Designing a minibinder against a fly N-acetyllactosaminide beta-1,3-N-acetylglucosaminyltransferase

The surface this binder covers is made of short strands and the loops around them, with hydrophobic side chains lying among charged ones. It belongs to a dipteran N-acetyllactosaminide beta-1,3-N-acetylglucosaminyltransferase, possibly a single domain of it.

The target: MTLNFSVFPLSIFEVEGSAPVPRDKTELQEFLRTGKAIPFHKRVCASCHGVPKSKEWMAANETDDLCVFHIGKRTGYFVHWEPIYIGTHAEPHYDERLSWEGKSDKMTQGYALCVLDYEFHILDNAFLVHKPGIKVLKKDNRRAMLASKTNQLIRKIIYPELKIMYGTRKGCAV

The starting 79-residue minibinder: MISRRSRFRTTELPDNRSRLEALDPDDPDRVIETFILEIKPKNRAVLYPEDGNERLIAPAEALRNSVLDFAGFRFDFDR

The predicted pose of the binder on its target:
Amino acid sequence: MTLNFSVFPLSIFEVEGSAPVPRDKTELQEFLRTGKAIPFHKRVCASCHGVPKSKEWMAANETDDLCVFHIGKRTGYFVHWEPIYIGTHAEPHYDERLSWEGKSDKMTQGYALCVLDYEFHILDNAFLVHKPGIKVLKKDNRRAMLASKTNQLIRKIIYPELKIMYGTRKGCAV
Amino acid sequence: MISRRSRFRTTELPDNRSRLEALDPDDPDRVIETFILEIKPKNRAVLYPEDGNERLIAPAEALRNSVLDFAGFRFDFDR
């Protein structure tokens, strides 16, 4: 009997500002075909924000059932993956010391899930859409300072605490 | 690690919609952000902030008895 814990990551897309929000996966696929949608932050960090098997997900026809499309792991190419996911209440809690503007605020959660050997069950018919906002990272001294402070907190305090609390696992990183 | 659930006040709207108001944990009379949850045909849920650019689309069943960190808030769909 396998007792691995699971979370359900969502595939994430950007939609151009003049386009409507797609109503379902079928309409999303039309937007992807015509260039009105692209995978989220593909140019910034595809491995951070894309789900494993994203191309196959985008090609697969919508179904009416709740289905797991693929089971991924936060290792290898995806070692720094920052998934947004539907949880089951069993997951480790986020550390509230992290600022909401910190770029690395999801990486500590990803590390904890990785060390605990969570399976990342990508759902077939579920996705997130962002309409255009910040498409390219712009230098911002205030945001850069907050990000630096957040990274120091993670490196010096939170990550050591996570290692004590959950241990380590080969292939898992913050 | 310690995490806080966001507290919401829910109001029914026409056309299978609900307004979910995220409340200030220190002042339950203060609304921080307002979301719309819409249940579309084939039980597709759409969740979005009224003033934001994020949209979640999922089978409504996927949200049942679940937690979700979305748009900076932690939703708890368990009852």
């Amino acid at each position: 009997m396998t007792l691995n814990f699971s979370v359900f990551p969502l595939s994430i897309f950007e939609v151009e500002g003049s386009a409507p929000v797609p109503r379902d996966k079928t309409e999303l696929q039309e937007f992807l075909r015509t260039g009105k949608a692209i995978p989220f932050h593909k140019r910034v960090c595809a491995s951070c924000h894309g789900v494993p098997k994203s191309k196959e997900w985008m090609a697969a026809n919508e179904t009416d059932d709740l289905c797991v499309f693929h089971i991924g792991k936060r290792t290898g190419y995806f070692v720094h993956w920052e998934p947004i996911y539907i949880g089951t209440h069993a997951e480790p809690h986020y550390d509230e010391r992290l600022s909401w503007e910190g770029k690395s605020d999801k990486m500590t959660q990803g590390y904890a899930l990785c060390v605990l050997d969570y399976e990342f069950h990508i759902l077939d018919n579920a996705f997130l859409v962002h309409k255009p906002g910040i498409k390219v990272l712009k230098k911002d001294n205030r945001r850069a300072m907050l990000a630096s402070k957040t990274n120091q907190l993670i490196r010096k305090i939170i990550y050591p605490e996570l290692k004590i609390m959950y241990g380590t696992r080969k292939g898992c990183a913050v | 690690m310690i995490s806080r659930r966001s507290r919401f006040r829910t109001t029914e709207l026409p056309d299978n919609r609900s307004r979910l108001e995220a409340l200030d944990p220190d002042d339950p009379d203060r609304v921080i952000e307002t979301f719309i949850l819409e249940i579309k045909p084939k039980n597709r849920a759409v969740l979005y902030p009224e003033d934001g650019n994020e949209r979640l689309i999922a089978p409504a069943e996927a949200l049942r008895n679940s937690v979700l960190d979305f748009a900076g808030f932690r939703f708890d769909f368990d009852r």

Every structure here is computed, and each change in binding reflects a model's assessment of the predicted interface, with nothing measured. Each variant makes one substitution in the binder and is compared with the current lead, initially the starting design.

1. The variant p.Arg4Lys changes a loop arginine that rests against the target's Glu96. Predicted binding is about the same. Lysine keeps the charge but only grazes Glu96, suggesting that close contact here adds little. Arg4 stays.

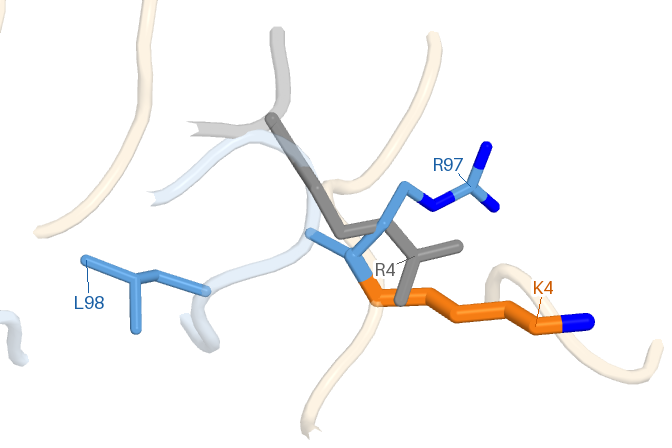
The p.Arg4Lys site beside target Arg97 and Leu98, with the old binder overlaid on the new pose, the old side chain gray, the new one orange and target residues blue. These views use one predicted model apiece and draw its polar contacts as dashes; the discussion ignores those that don't recur across predictions.

2. In p.Ser66Glu, glutamate replaces a loop serine that skims target Ile86, Gly87 and His89. This variant is expected to be a much weaker binder and is dropped. Glu66 brushes target Gly87, Thr88 and His89. Binder Ile57 gains contacts with target Val21 and Val129, but binder Leu63 loses target Ile86. The longer, charged side chain may unsettle the loop that covers that hydrophobic residue.

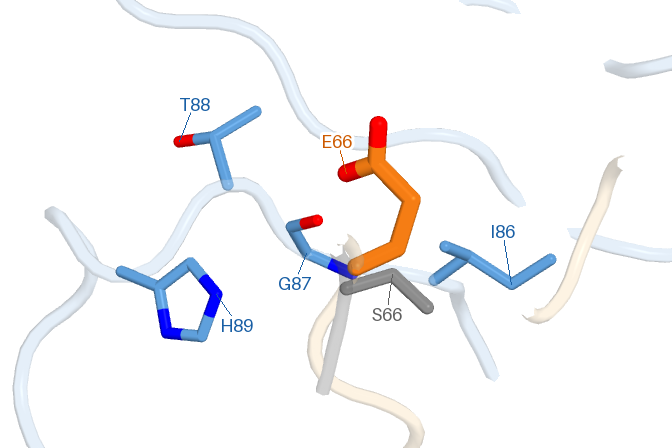
The p.Ser66Glu substitution with target Ile86, Gly87, Thr88 and His89.

3. Strand residue Pro59 sits against target Leu66, Asn125 and Ala126, and p.Pro59Arg makes it long and positive. No real change in binding is predicted. Arginine gives up those contacts for a hydrogen bond to the backbone of target Asp64, while binder Asn53 adds one to the backbone of target Lys131. The gains and losses may cancel, and proline stays.

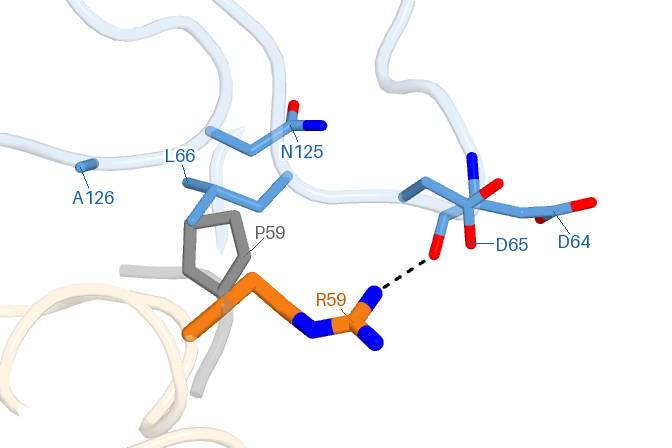
The p.Pro59Arg substitution with target Asp64, Asp65, Leu66, Asn125 and Ala126.

4. On the same strand, p.Leu56Lys replaces a leucine nestled against target Leu10 and Leu128. A much weaker binder is expected, and the lead is unchanged. The model can no longer place the binder reliably, plausibly because a charged amine is costly to bury against two leucines.

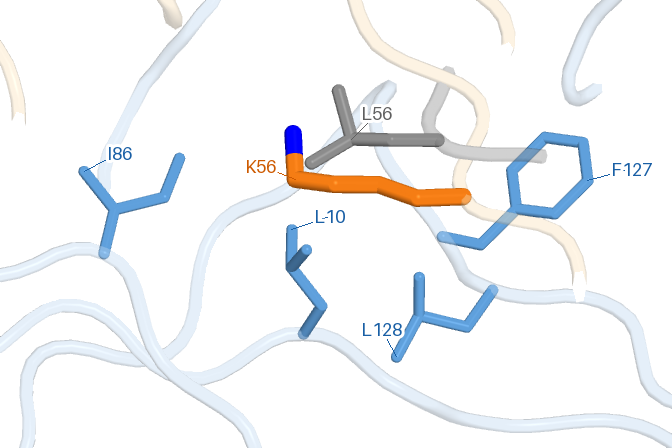
The p.Leu56Lys substitution with target Leu10, Ile86, Phe127 and Leu128.

5. With p.Arg4Leu, the arginine lying against target Glu96 becomes hydrophobic. The variant is expected to bind about as well as the current lead and is not kept. Like lysine, leucine makes only glancing contact with Glu96, so the position seems not to need a charge.

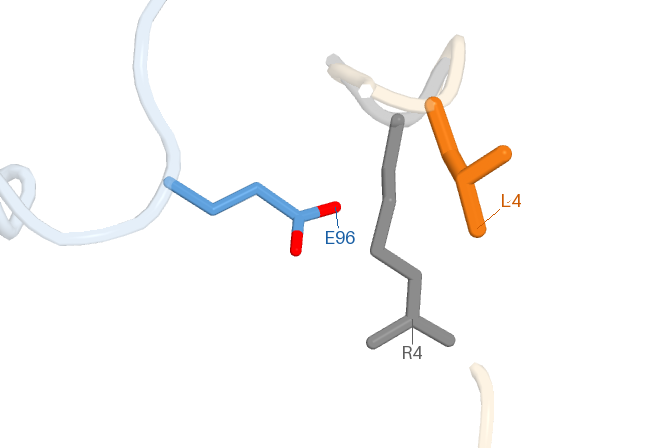
The p.Arg4Leu substitution with target Glu96.

6. The substitution p.Arg55Ala shortens a strand residue that touches target Val21 and forms a backbone hydrogen bond with target Val129. This is expected to be a stronger binder, and it becomes the current lead. Alanine keeps both interactions, so the contacts alone do not explain the gain. Perhaps a methyl group suits this hydrophobic spot better than a long, flexible, charged chain.

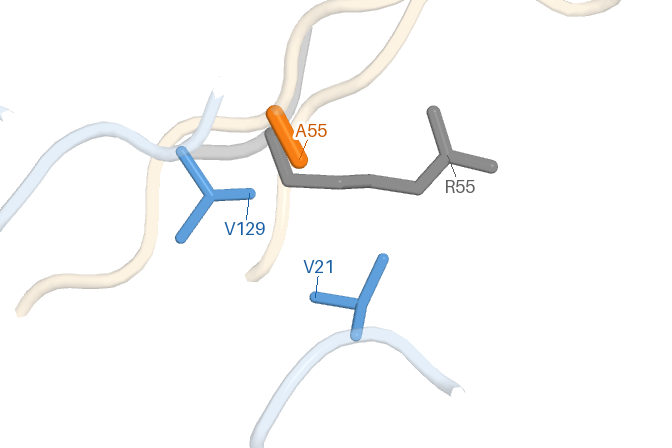
The p.Arg55Ala substitution with target Val21 and Val129.

7. Loop residue Glu61, which leans on target Leu66, turns aromatic in p.Glu61Phe. Predicted binding holds steady, and glutamate stays. The ring reaches target Leu123 as well as Leu66, but binder Ala58 loses target Ala126 and binder Pro59 loses target Leu66, which may offset the added hydrophobic contact.

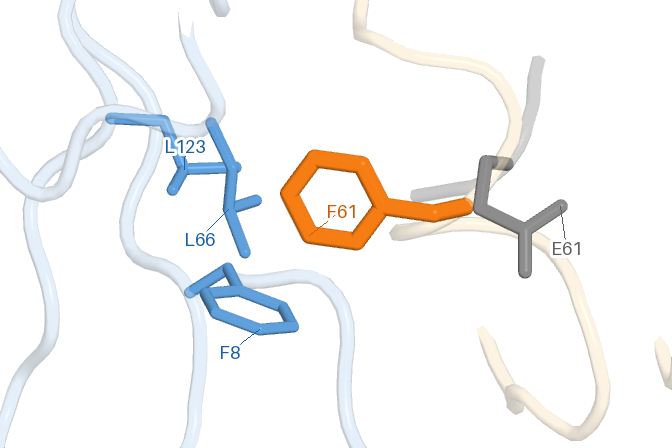
The p.Glu61Phe substitution with target Phe8, Leu66 and Leu123.

8. In p.Glu54Lys, the charge is reversed on a strand residue lying against target His130. The variant is expected to be neither a stronger nor a weaker binder and is set aside. Lysine keeps the contact, and binder Lys40 now meets target Arg23. The sign of the charge seems unimportant here, perhaps because either side chain can present its hydrocarbon stem to the histidine.

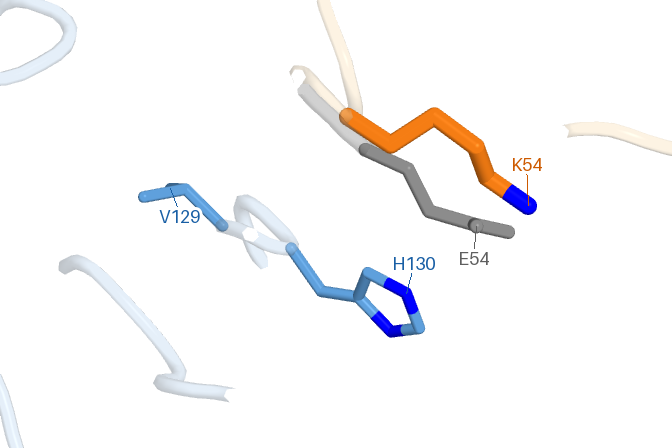
The p.Glu54Lys substitution with target Val129 and His130.

9. The variant p.Asp76Asn neutralizes a strand aspartate that hydrogen-bonds to target His89. Expected binding is essentially unchanged, and aspartate stays. Asparagine only skims His89, but binder Asp78 takes up a hydrogen bond to it, possibly making good the loss.

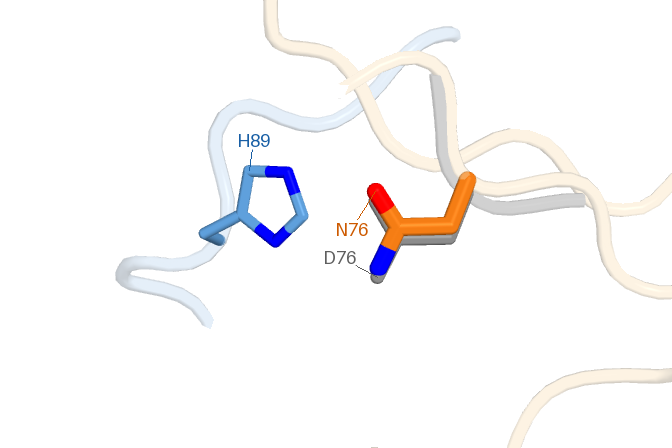
The p.Asp76Asn substitution with target His89.

10. Arg74, on that same strand, has just a faint contact with target Gly102, and p.Arg74Pro puts proline in its place. The variant is expected to be a far weaker binder and is discarded. The model finds no dependable arrangement for the complex. Since proline lacks an amide hydrogen and constrains the backbone, damage to the binder's own strand is a likelier cause than the lost contact.

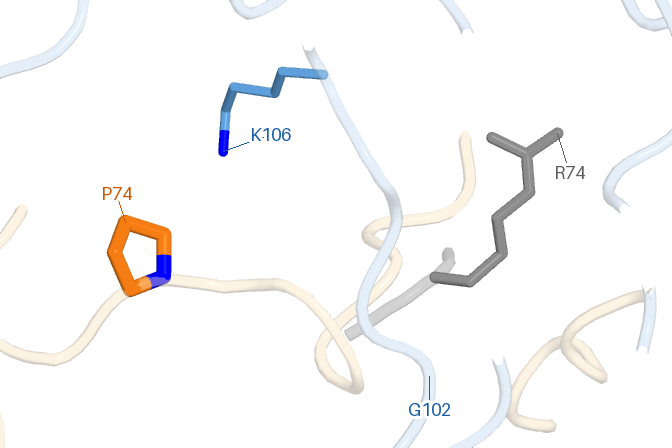
The p.Arg74Pro variant overlaid on the lead's pose, with target Gly102 and Lys106.

11. With p.Asn65Asp, a loop residue that brushes target His89 gains a negative charge. The prediction is for comparable binding, so asparagine stays. Aspartate is just as loosely engaged, which probably explains the tolerance. Elsewhere, binder Lys40 meets target Arg23 and binder Asn53 meets target Lys131.

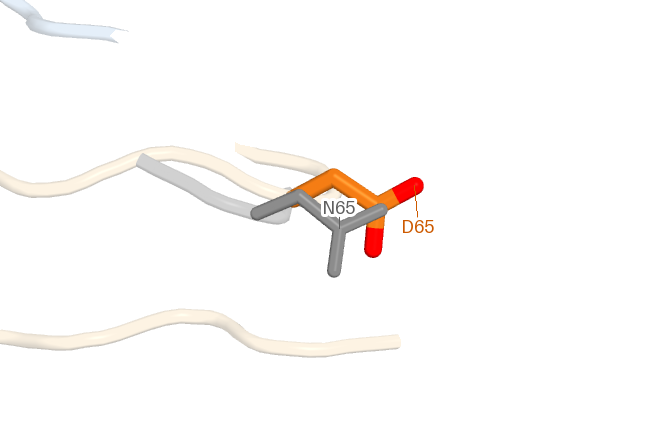
The p.Asn65Asp substitution, with no target residue close enough to draw.

12. The substitution p.Ala62Lys lengthens a loop residue in light contact with target Leu66, Ile86 and Leu123. An equivalent binder is expected, and the lead stands. Lysine lies against target Phe8, Ile86 and Leu123, while binder Ala58 loses target Ala126. There appears to be room here, though filling it with lysine brings no net benefit.

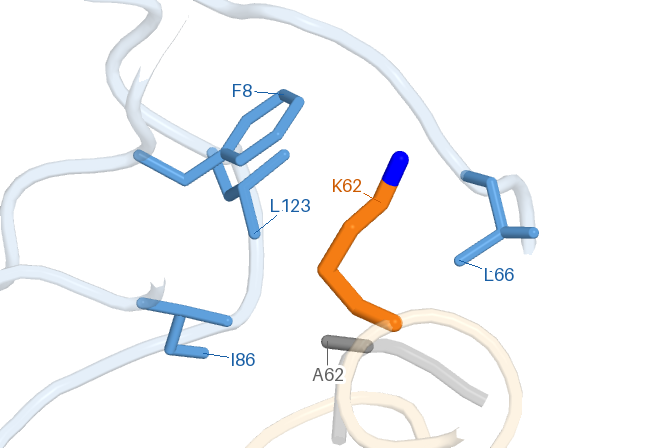
The p.Ala62Lys substitution with target Phe8, Leu66, Ile86 and Leu123.

13. Strand residue Val67 touches target Gly87 and His89 and makes a backbone hydrogen bond with Gly87; p.Val67Gln gives it a polar side chain. Predicted binding hardly moves, and valine stays. Glutamine keeps the backbone bond and the His89 contact, so the main chain may matter most. Binder Ser66 gains a backbone hydrogen bond to target His89, while binder Lys40 comes close to the like charge of target Arg23.

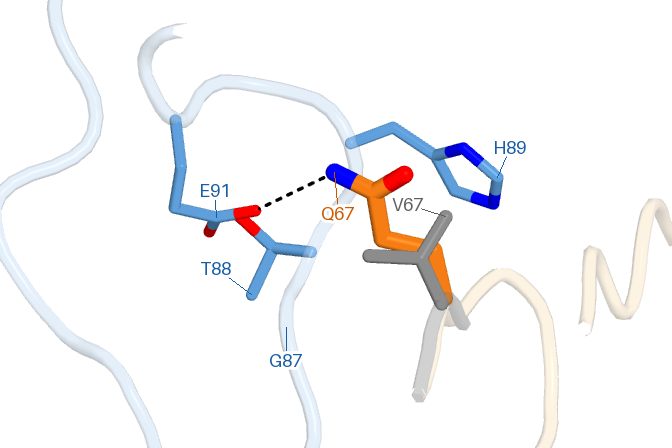
The p.Val67Gln substitution with target Gly87, Thr88, His89 and Glu91.

14. In p.Asp69Val, a strand aspartate that hydrogen-bonds to target Ser104 becomes branched and hydrophobic. This is expected to be a much weaker binder and is not carried forward. The placement of the binder becomes uncertain. Valine cannot make that side-chain bond, and it may be poorly suited to a polar setting.

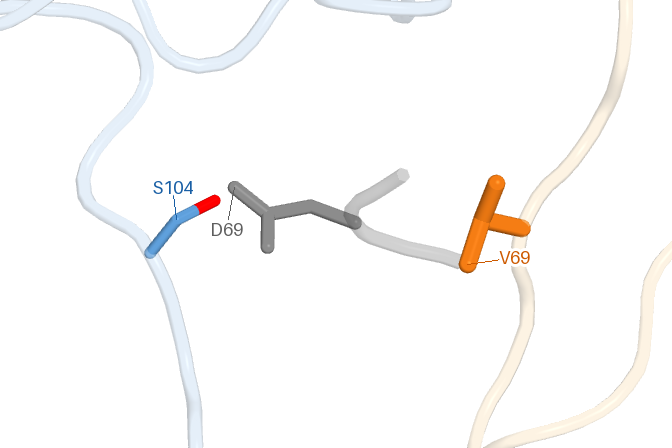
The p.Asp69Val variant overlaid on the lead's pose, with target Ser104.

15. The variant p.Ala58Tyr enlarges a strand alanine that rests on target Ala126. A stronger binder is expected, and it becomes the current lead, with Ala55 retained. Tyrosine itself only grazes target Asn125 and Ala126. Binder Lys42, however, trades its salt bridge with target Asp64 for one with target Asp24, and binder Lys40 settles against target Arg23. The benefit may therefore be indirect, through a shift in how the binder sits.

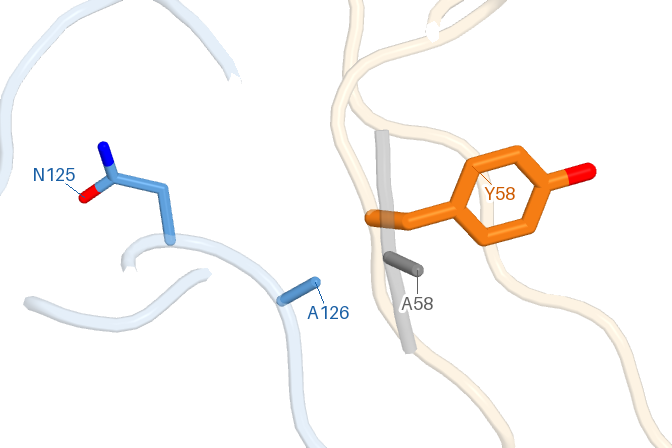
The p.Ala58Tyr substitution with target Asn125 and Ala126.

16. In the current lead, Asp69 lightly touches target Ile84 and Tyr94, and p.Asp69Ile exchanges it for isoleucine. The variant is expected to be a far weaker binder, so aspartate stays. The binder docks differently, with Ile69 against target Phe127 and bonded to its backbone. Together with the valine result, this suggests that a branched hydrophobic residue here destabilizes the original docking, even where the Ser104 bond is absent.

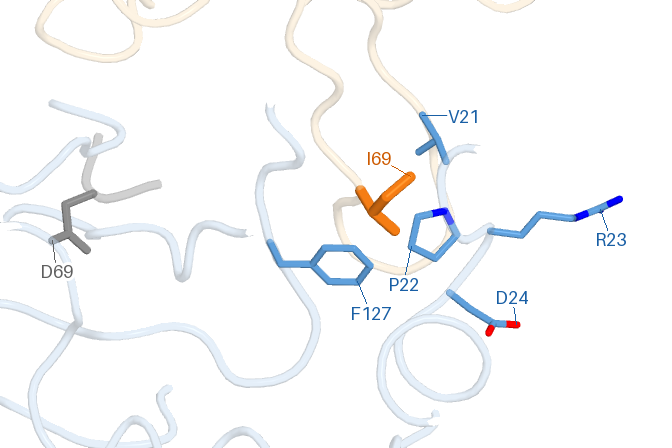
The p.Asp69Ile site with target Val21, Pro22, Arg23, Asp24 and Phe127, the old binder overlaid on the new pose.

17. The substitution p.Ala55Val adds two methyl groups to the residue that touches target Val21 and pairs with the backbone of target Val129. A much weaker binder is expected, and alanine stays. Valine keeps both interactions. Binder Tyr58 gains contacts with target Leu66, Ile86 and Ala126, but binder Lys42 loses its salt bridges to target Asp24 and Glu62. Because the longer arginine was accommodated earlier, branching next to the backbone is a more plausible problem than size alone.

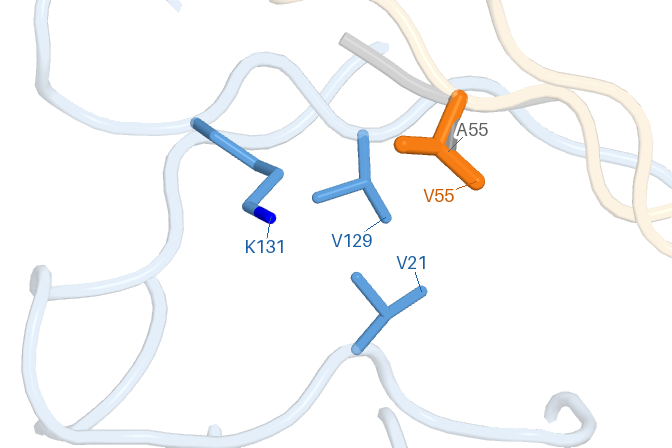
The p.Ala55Val substitution with target Val21, Val129 and Lys131.

The best design overall carries p.Arg55Ala and p.Ala58Tyr. It is expected to be a much stronger binder than the starting design, and its interface is modelled with confidence.

The final sequence: MISRRSRFRTTELPDNRSRLEALDPDDPDRVIETFILEIKPKNRAVLYPEDGNEALIYPAEALRNSVLDFAGFRFDFDR

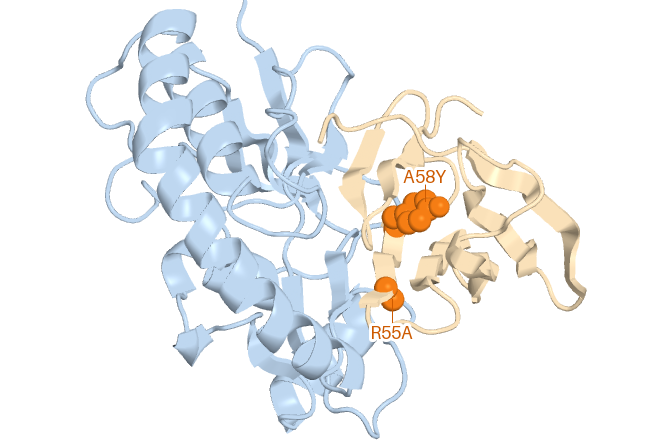
The whole final complex, with the target pale blue, the binder pale orange and the side chains that differ from the start as orange spheres.

For this target, the predictions favor a binder held by backbone pairing, with hydrophobic side chains alongside. Binder Asn53, Ala55 and Ile57 pair with target Lys131, Val129 and Phe127, and binder Val67 pairs with target Gly87. Position 56 appears to need a hydrophobic residue, such as leucine, against target Leu10 and Leu128. Binder Leu63 and Leu68 cover target Ile86, and binder Phe70 meets target Leu128, though these three are never varied. Around this core, binder Lys42 and Arg44 form salt bridges with the target's acidic loops, both with Glu62 and Lys42 also with Asp24.

Among the residues tried, the predictions prefer small, unbranched alanine at binder position 55, tyrosine at 58, serine at 66 and aspartate at 69. Positions 4, 54, 59, 61, 62, 65, 67 and 76 accept the substitutions tested without a predicted gain. What the predictions disfavor is lysine at 56, glutamate at 66, valine at 55, valine or isoleucine at 69, and proline in the strand at 74.